# Side-chain changes in a nanobody against a cyclophilin-like domain-containing protein

The target is a cyclophilin-like domain-containing protein from Bacteroidota, possibly a single domain of it, and the binder is a 117-residue nanobody.

Target sequence: MKIRIKGNSVRLRLTKSDVQALRETGNVSESTVISPGNIFTYILQKNTEAPRMYCSFSEGKMTVHLPHDKLCTLIYTEEIGVQDYAENGQEGGLFLLVEKDLKCLDTTSEDQSDMFDNPKTSC

Starting nanobody: QWQLVESGGGLVQAGGSLRLSCTASGFTVSKYVMGWYRQTAGNEREWVAFIDESGTTIYADSVKGRFTISRDNAKNTVYLQMNSLKPEDTAVYYCAAIDLKTFKISWGQGTPVTVSS

In silico complex, binder last:
Amino acid sequence: MKIRIKGNSVRLRLTKSDVQALRETGNVSESTVISPGNIFTYILQKNTEAPRMYCSFSEGKMTVHLPHDKLCTLIYTEEIGVQDYAENGQEGGLFLLVEKDLKCLDTTSEDQSDMFDNPKTSC
Amino acid sequence: QWQLVESGGGLVQAGGSLRLSCTASGFTVSKYVMGWYRQTAGNEREWVAFIDESGTTIYADSVKGRFTISRDNAKNTVYLQMNSLKPEDTAVYYCAAIDLKTFKISWGQGTPVTVSS
């Protein structure tokens, strides 16, 4: 699972294995040791009681919560991704995007074997 | 060759009921996530209900409490019982089989449902 943070937005990209883990266990997690003793963890979490997507952050853990309809759209349909805006005290809120990690048909050095097929001819 | 054949669509008055059937050939329905989608003219297909390999059912919020998906493994058939139908339920309904190893979806031809006010 990849993360991109840019301004007031968070984007998660899921491989096929990530989507299977989300279905089977209800979450996907990645951790990075930023410096000695400092770990950043980002989590995509099923939350069927939530009415909308939202993000929580505590103790170096960022959790993006998926409500029932968004979760099912991502797992069981051909939709590329799901999105929402979450309240964060800023004008416009926090943009949240969770999407399938699509293969790039252009030149790449990245291993794409666990990525989803891209309906476009180029990235 | 995999085939999905839907039946049971038609014209019904608002508040009425219909039961859609989807009979599969070439594969066993209990080994896949089976589901129903619907499509109105000029719009993308939207998911309606799924039944997974274990028999767990999943519904879109717009149909929860009104629609029931079920599976008869002996007949290799999936059903969608649609109750308390609204004009907004008017669509072409598609049966689908989802292979969660490949994330490929196999589609039926569709059965039209019209709910008159």

Residues are numbered sequentially along each chain, without an antibody numbering scheme. All structures and binding effects here are computed and would need experiments to confirm them.

The site spans two helical stretches of the target, Lys16 to Arg23 and His68 to Tyr76, plus nearby loops. In the starting design, binder Val33, Phe50, Ile58 and Ile98 gather around target Tyr76, while framework Trp47 lies against target Asp69, Cys72 and Thr77. Binder Asp52 and Glu53 in CDR2 form salt bridges with target Arg23. From CDR3, Leu100 also meets that arginine, and Phe103 rests on target Lys16, Val19, Gln20 and Phe116.

Each variant is made from, and compared with, the working design, meaning the best so far. Every change is in the binder.

## p.Ile58Leu

Following p.Ile58Leu, the nanobody is predicted to bind far more weakly. Ile58 in CDR2 lies against target Tyr76. Leucine is the same size but branches one carbon farther out, so it may fit the ring less well, although the variant gives no reliable structure in which to check. Ile58 stays.

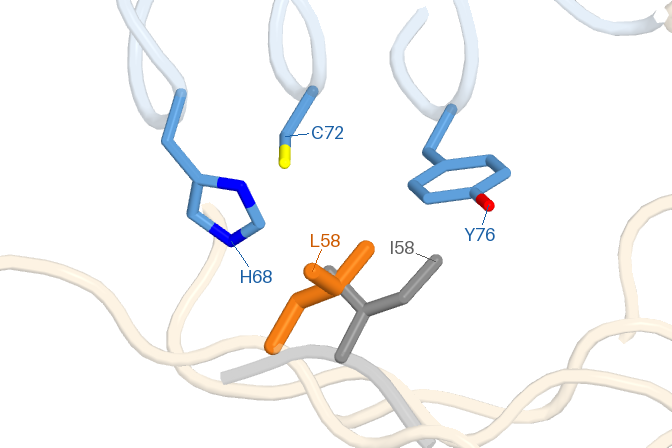
Close-up of p.Ile58Leu, with the old side chain gray, the new one orange, and target His68, Cys72 and Tyr76 blue. These views use one predicted model apiece and draw its polar contacts as dashes; a bond that most other predictions lack is treated as absent in the text.

## p.Leu100Phe

Predicted affinity for the p.Leu100Phe variant goes up. Like leucine, phenylalanine touches target Arg23 and makes a backbone hydrogen bond to Gln20, but it also reaches Ile75 and Tyr76. The ring may fill this space better, and the variant comes out ahead even though binder Asp52 loses its salt bridge to target Arg23. Phe100 enters the working design.

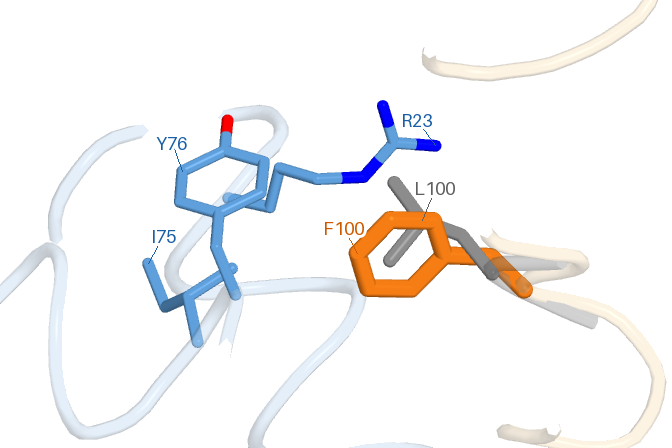
The p.Leu100Phe change beside target Arg23, Ile75 and Tyr76.

## p.Phe100Thr

The binder is changed by p.Phe100Thr, and what follows is a predicted impairment of binding. Threonine still touches target Arg23 but loses Ile75, Tyr76 and the hydrogen bond to Gln20. A short, polar side chain probably covers this largely nonpolar patch poorly. Phe100 is kept.

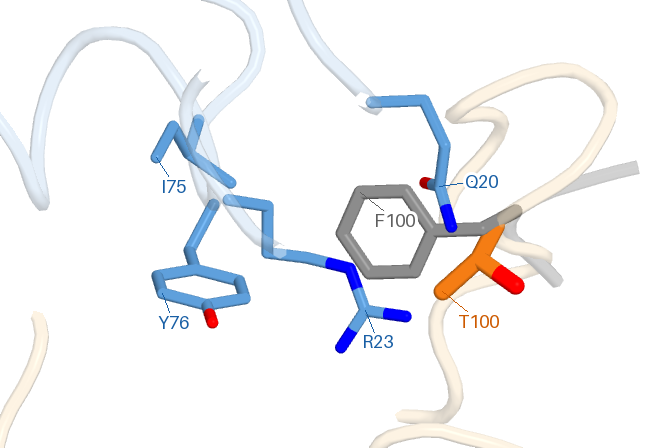
The p.Phe100Thr change with target Gln20, Arg23, Ile75 and Tyr76.

## p.Phe50Ile

After p.Phe50Ile, the computed affinity is much higher. Both side chains at this CDR2 position sit against target Tyr76, so the contacts alone do not explain the gain. One possibility is that the smaller isoleucine lets the tyrosine settle more comfortably among its neighbours. Ile50 is carried forward alongside Phe100.

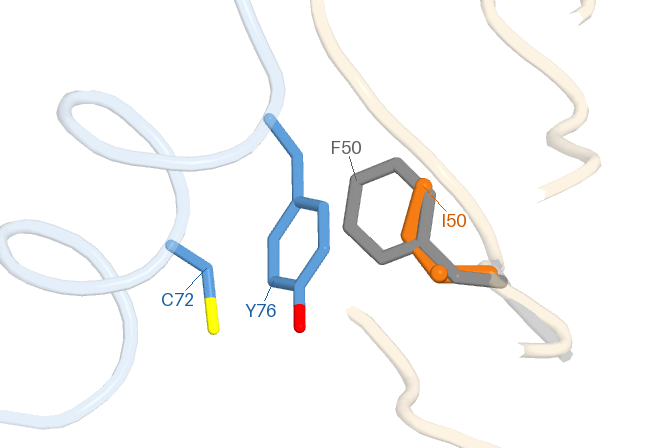
The p.Phe50Ile change near target Cys72 and Tyr76.

## p.Phe103Gln

In the presence of p.Phe103Gln, modelled binding appears greatly diminished. Glutamine keeps contact with target Lys16 and Phe116 but lets go of Val19 and Gln20, and binder Asp61 no longer rests against target Asp69. A polar amide is probably a poor substitute for a broad hydrophobic ring next to valine and phenylalanine. Phe103 remains.

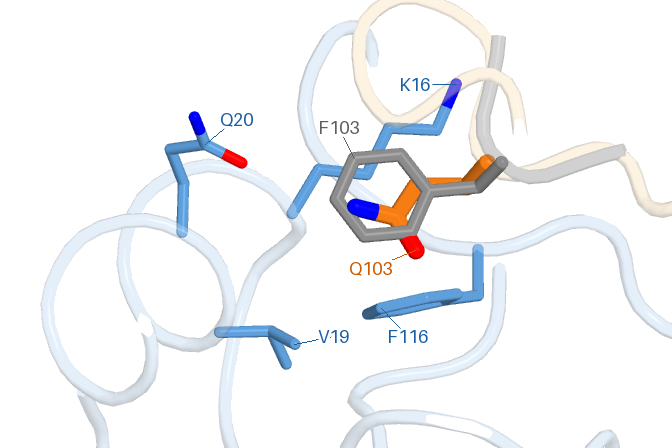
The p.Phe103Gln change among target Lys16, Val19, Gln20 and Phe116.

## p.Phe100Ile

Should p.Phe100Ile be adopted, the target is expected to be held far more weakly. In the working design, Phe100 now lies against target Gln20 as well as Arg23, Ile75 and Tyr76. Isoleucine retains only the Arg23 contact and the backbone hydrogen bond to Gln20. Hydrophobicity alone seems insufficient, and branching next to the backbone, shared with threonine, may be awkward here. The change is dropped.

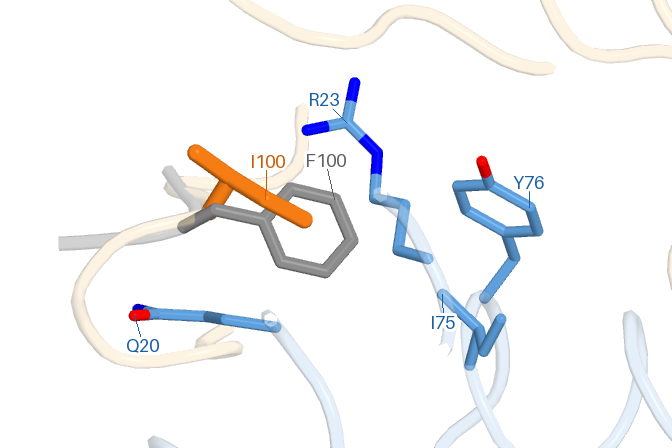
Target Gln20, Arg23, Ile75 and Tyr76 around p.Phe100Ile.

## p.Phe100Tyr

Following p.Phe100Tyr, the nanobody is predicted to bind much more weakly. Tyrosine adds just a hydroxyl to the ring that meets target Ile75 and Tyr76. That group might lack room or a hydrogen-bonding partner, but the modelled complex is too uncertain to say. Phenylalanine stays.

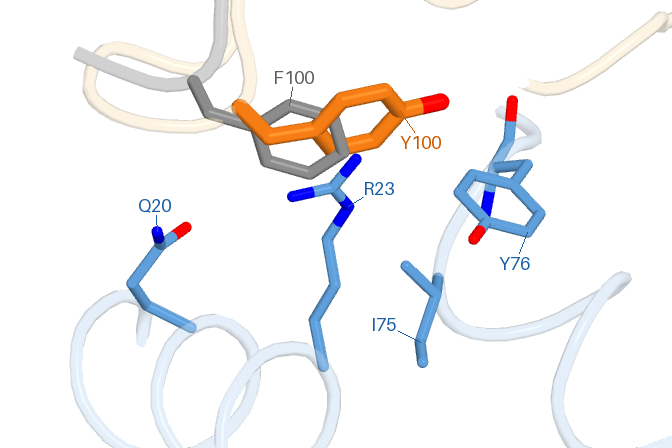
The p.Phe100Tyr change beside target Gln20, Arg23, Ile75 and Tyr76.

## p.Phe100Met

Predicted affinity for the p.Phe100Met variant stays about the same. Methionine keeps target Arg23 and the backbone hydrogen bond to Gln20 while losing Ile75 and Tyr76, just as isoleucine does, so these contacts cannot explain why the two fare so differently.

A flexible, unbranched chain may adapt better to the surface. New contacts elsewhere may also compensate, as binder Trp47 settles against target Thr73 and binder Trp107 against target Glu78. With no clear gain, the working design keeps Phe100.

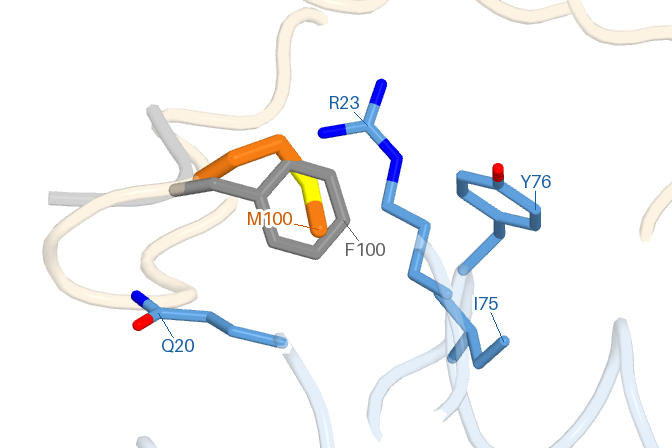
The p.Phe100Met change with target Gln20, Arg23, Ile75 and Tyr76.

## p.Phe100Gln

The binder is changed by p.Phe100Gln, and the computed result is a severe impairment of binding. Glutamine touches and hydrogen-bonds to target Arg23 but gives up Gln20, Ile75 and Tyr76. Packing between binder Asp61 and target Asp69 is also lost. Since glutamine is about as long as methionine, its polarity is a likely cause. The change is set aside.

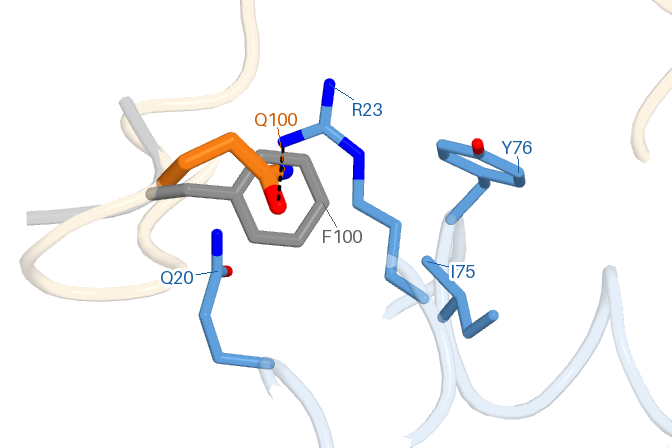
Target Gln20, Arg23, Ile75 and Tyr76 around p.Phe100Gln.

## p.Ile98Trp

After p.Ile98Trp, the predicted affinity is lower. Tryptophan preserves isoleucine's contact with target Tyr76, hydrogen-bonds to its backbone and reaches Thr77. Binder Tyr37 also gains packing against target Tyr76, while binder Ile105 loses target Thr77. The bulky indole may unsettle its neighbours, a reminder that added contacts need not mean a better fit. Ile98 is retained.

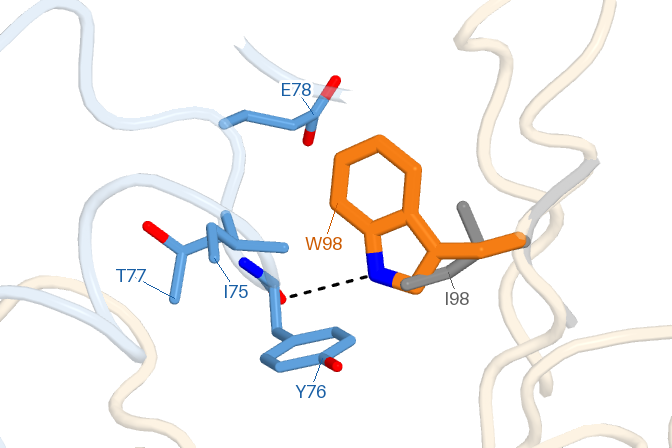
The p.Ile98Trp change beside target Ile75, Tyr76, Thr77 and Glu78.

## p.Phe103Met

In the presence of p.Phe103Met, modelled binding appears diminished. Methionine holds on to target Lys16, Val19 and Phe116 but loses Gln20. The penalty is milder than with glutamine, which suggests that nonpolar character supplies part of what this patch needs and the ring's shape supplies more. Phe103 stays.

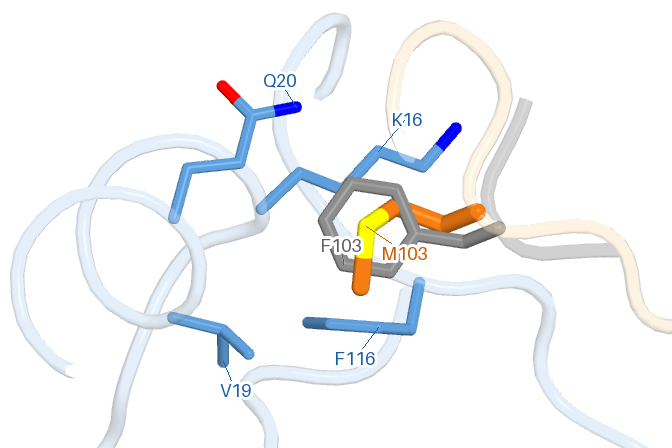
The p.Phe103Met change among target Lys16, Val19, Gln20 and Phe116.

## p.Asp52Glu

Should p.Asp52Glu be adopted, the target is expected to be held more tightly. In the working design, Asp52 has no consistent partner on the target. Glutamate carries the same charge one methylene farther out, apparently enough to restore the salt bridge with target Arg23 and add a hydrogen bond to Tyr76. Glu52 joins Ile50 and Phe100 in the working design.

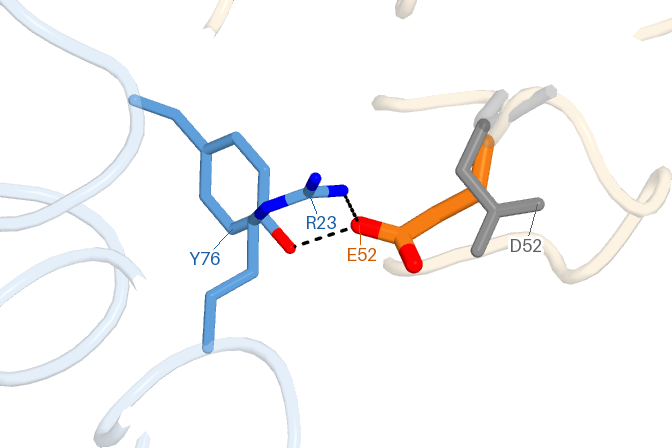
The p.Asp52Glu change with target Arg23 and Tyr76.

## p.Glu52His

Following p.Glu52His, the nanobody is predicted to bind far more weakly. Histidine has no negative charge and so cannot replace glutamate's salt bridge with target Arg23. That is a plausible cause, but the variant cannot be placed reliably on the target, and its contacts are unknown. Glu52 is kept.

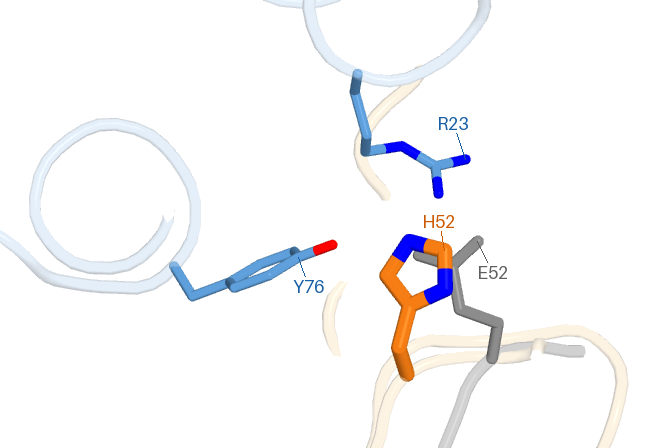
The p.Glu52His change beside target Arg23 and Tyr76.

## p.Phe100Glu

Predicted affinity for the p.Phe100Glu variant goes down sharply. Glutamate forms a salt bridge with target Arg23 but loses the ring's packing on Arg23, Ile75 and Tyr76, along with the backbone hydrogen bond to Gln20. Farther away, binder Trp47 loses its contact with target Asp69 and its hydrogen bond to Thr73, and binder Asp61 loses its backbone hydrogen bond to target Asp69.

With binder Glu52 and Glu53 already serving the arginine, another acid probably offers little in exchange for nonpolar surface. Phe100 remains.

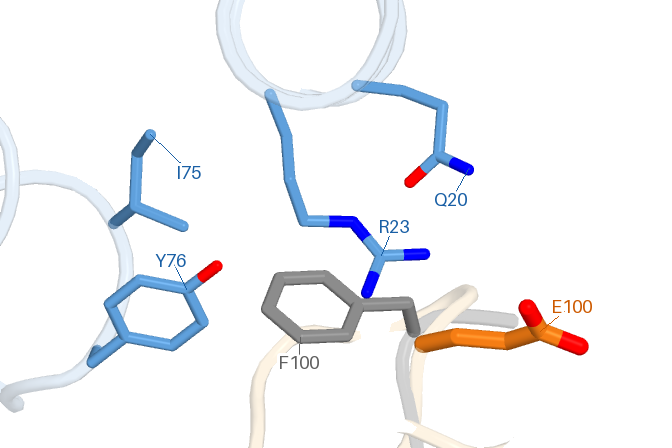
Target Gln20, Arg23, Ile75 and Tyr76 around p.Phe100Glu.

## p.Tyr59His

The binder is changed by p.Tyr59His, with essentially no net effect on predicted binding. Both residues hydrogen-bond to target His68 through their own backbone, which probably explains why swapping the side chain matters so little. The working design keeps Tyr59.

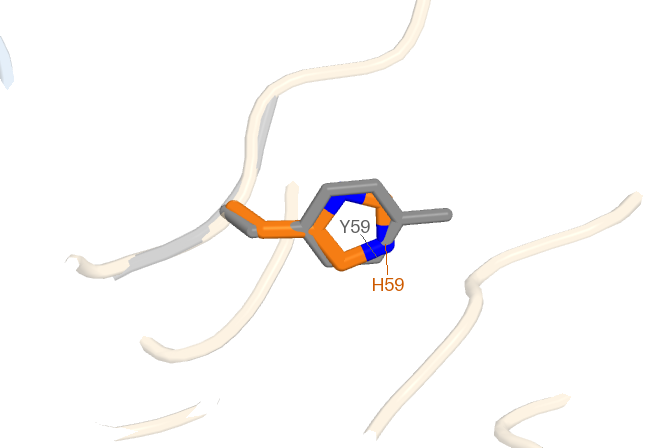
The p.Tyr59His change, with no target residue near enough to draw.

## p.Thr102Ala

After p.Thr102Ala, the computed affinity is about the same. Threonine and alanine both merely graze target Lys16, so trimming this CDR3 side chain seems to remove little of use. Thr102 stays.

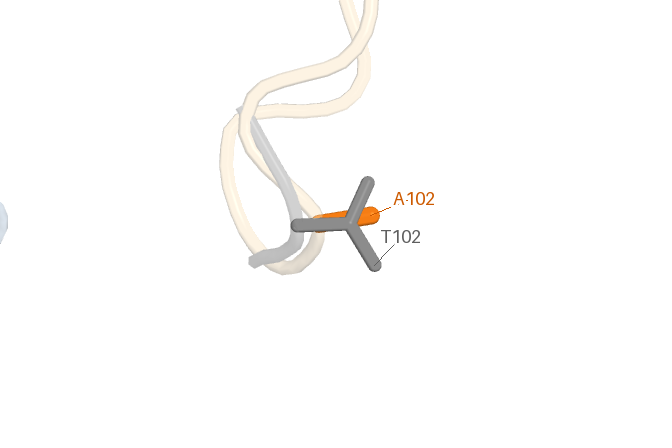
The p.Thr102Ala change, with no target residue close enough to be shown.

## The best design and what this target wants

The best design carries p.Phe50Ile/p.Asp52Glu/p.Leu100Phe. It is predicted to bind far better than the starting nanobody, and its interface is modelled with confidence.

Final sequence: QWQLVESGGGLVQAGGSLRLSCTASGFTVSKYVMGWYRQTAGNEREWVAIIEESGTTIYADSVKGRFTISRDNAKNTVYLQMNSLKPEDTAVYYCAAIDFKTFKISWGQGTPVTVSS

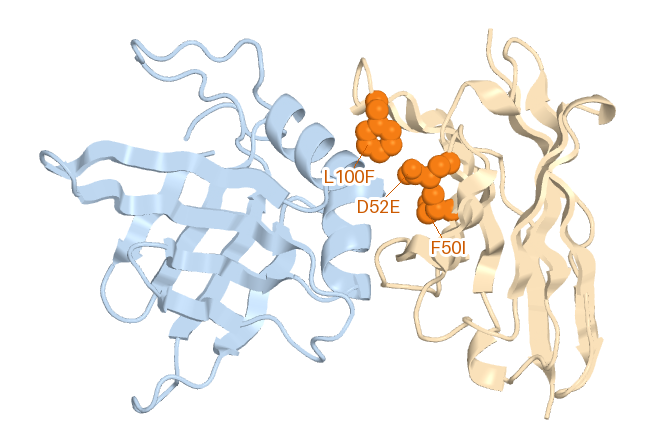
The whole final complex, with the target pale blue, the binder pale orange and the side chains that differ from the start as orange spheres.

The predictions favor a close aliphatic fit around target Tyr76, with isoleucine at binder positions 50, 58 and 98. For target Arg23 they favor an acid with enough reach, Glu52, alongside binder Glu53. In CDR3 they favor phenylalanine at 100, spanning target Arg23, Ile75 and Tyr76, although methionine does about as well. Phenylalanine is also preferred at 103, against target Lys16, Val19, Gln20 and Phe116. Binder Val33, Tyr37, Trp47, Asp61 and Ile105 make further contacts but, like Glu53, are untested, while positions 59 and 102 each tolerate the one change tried.

The predictions argue against the larger rings tried at 50 and 98, leucine at 58, histidine at 52, and glutamine or methionine at 103. At 100 they disfavor side chains that branch next to the backbone or carry a polar or charged group, even when that group makes a new bond to the target.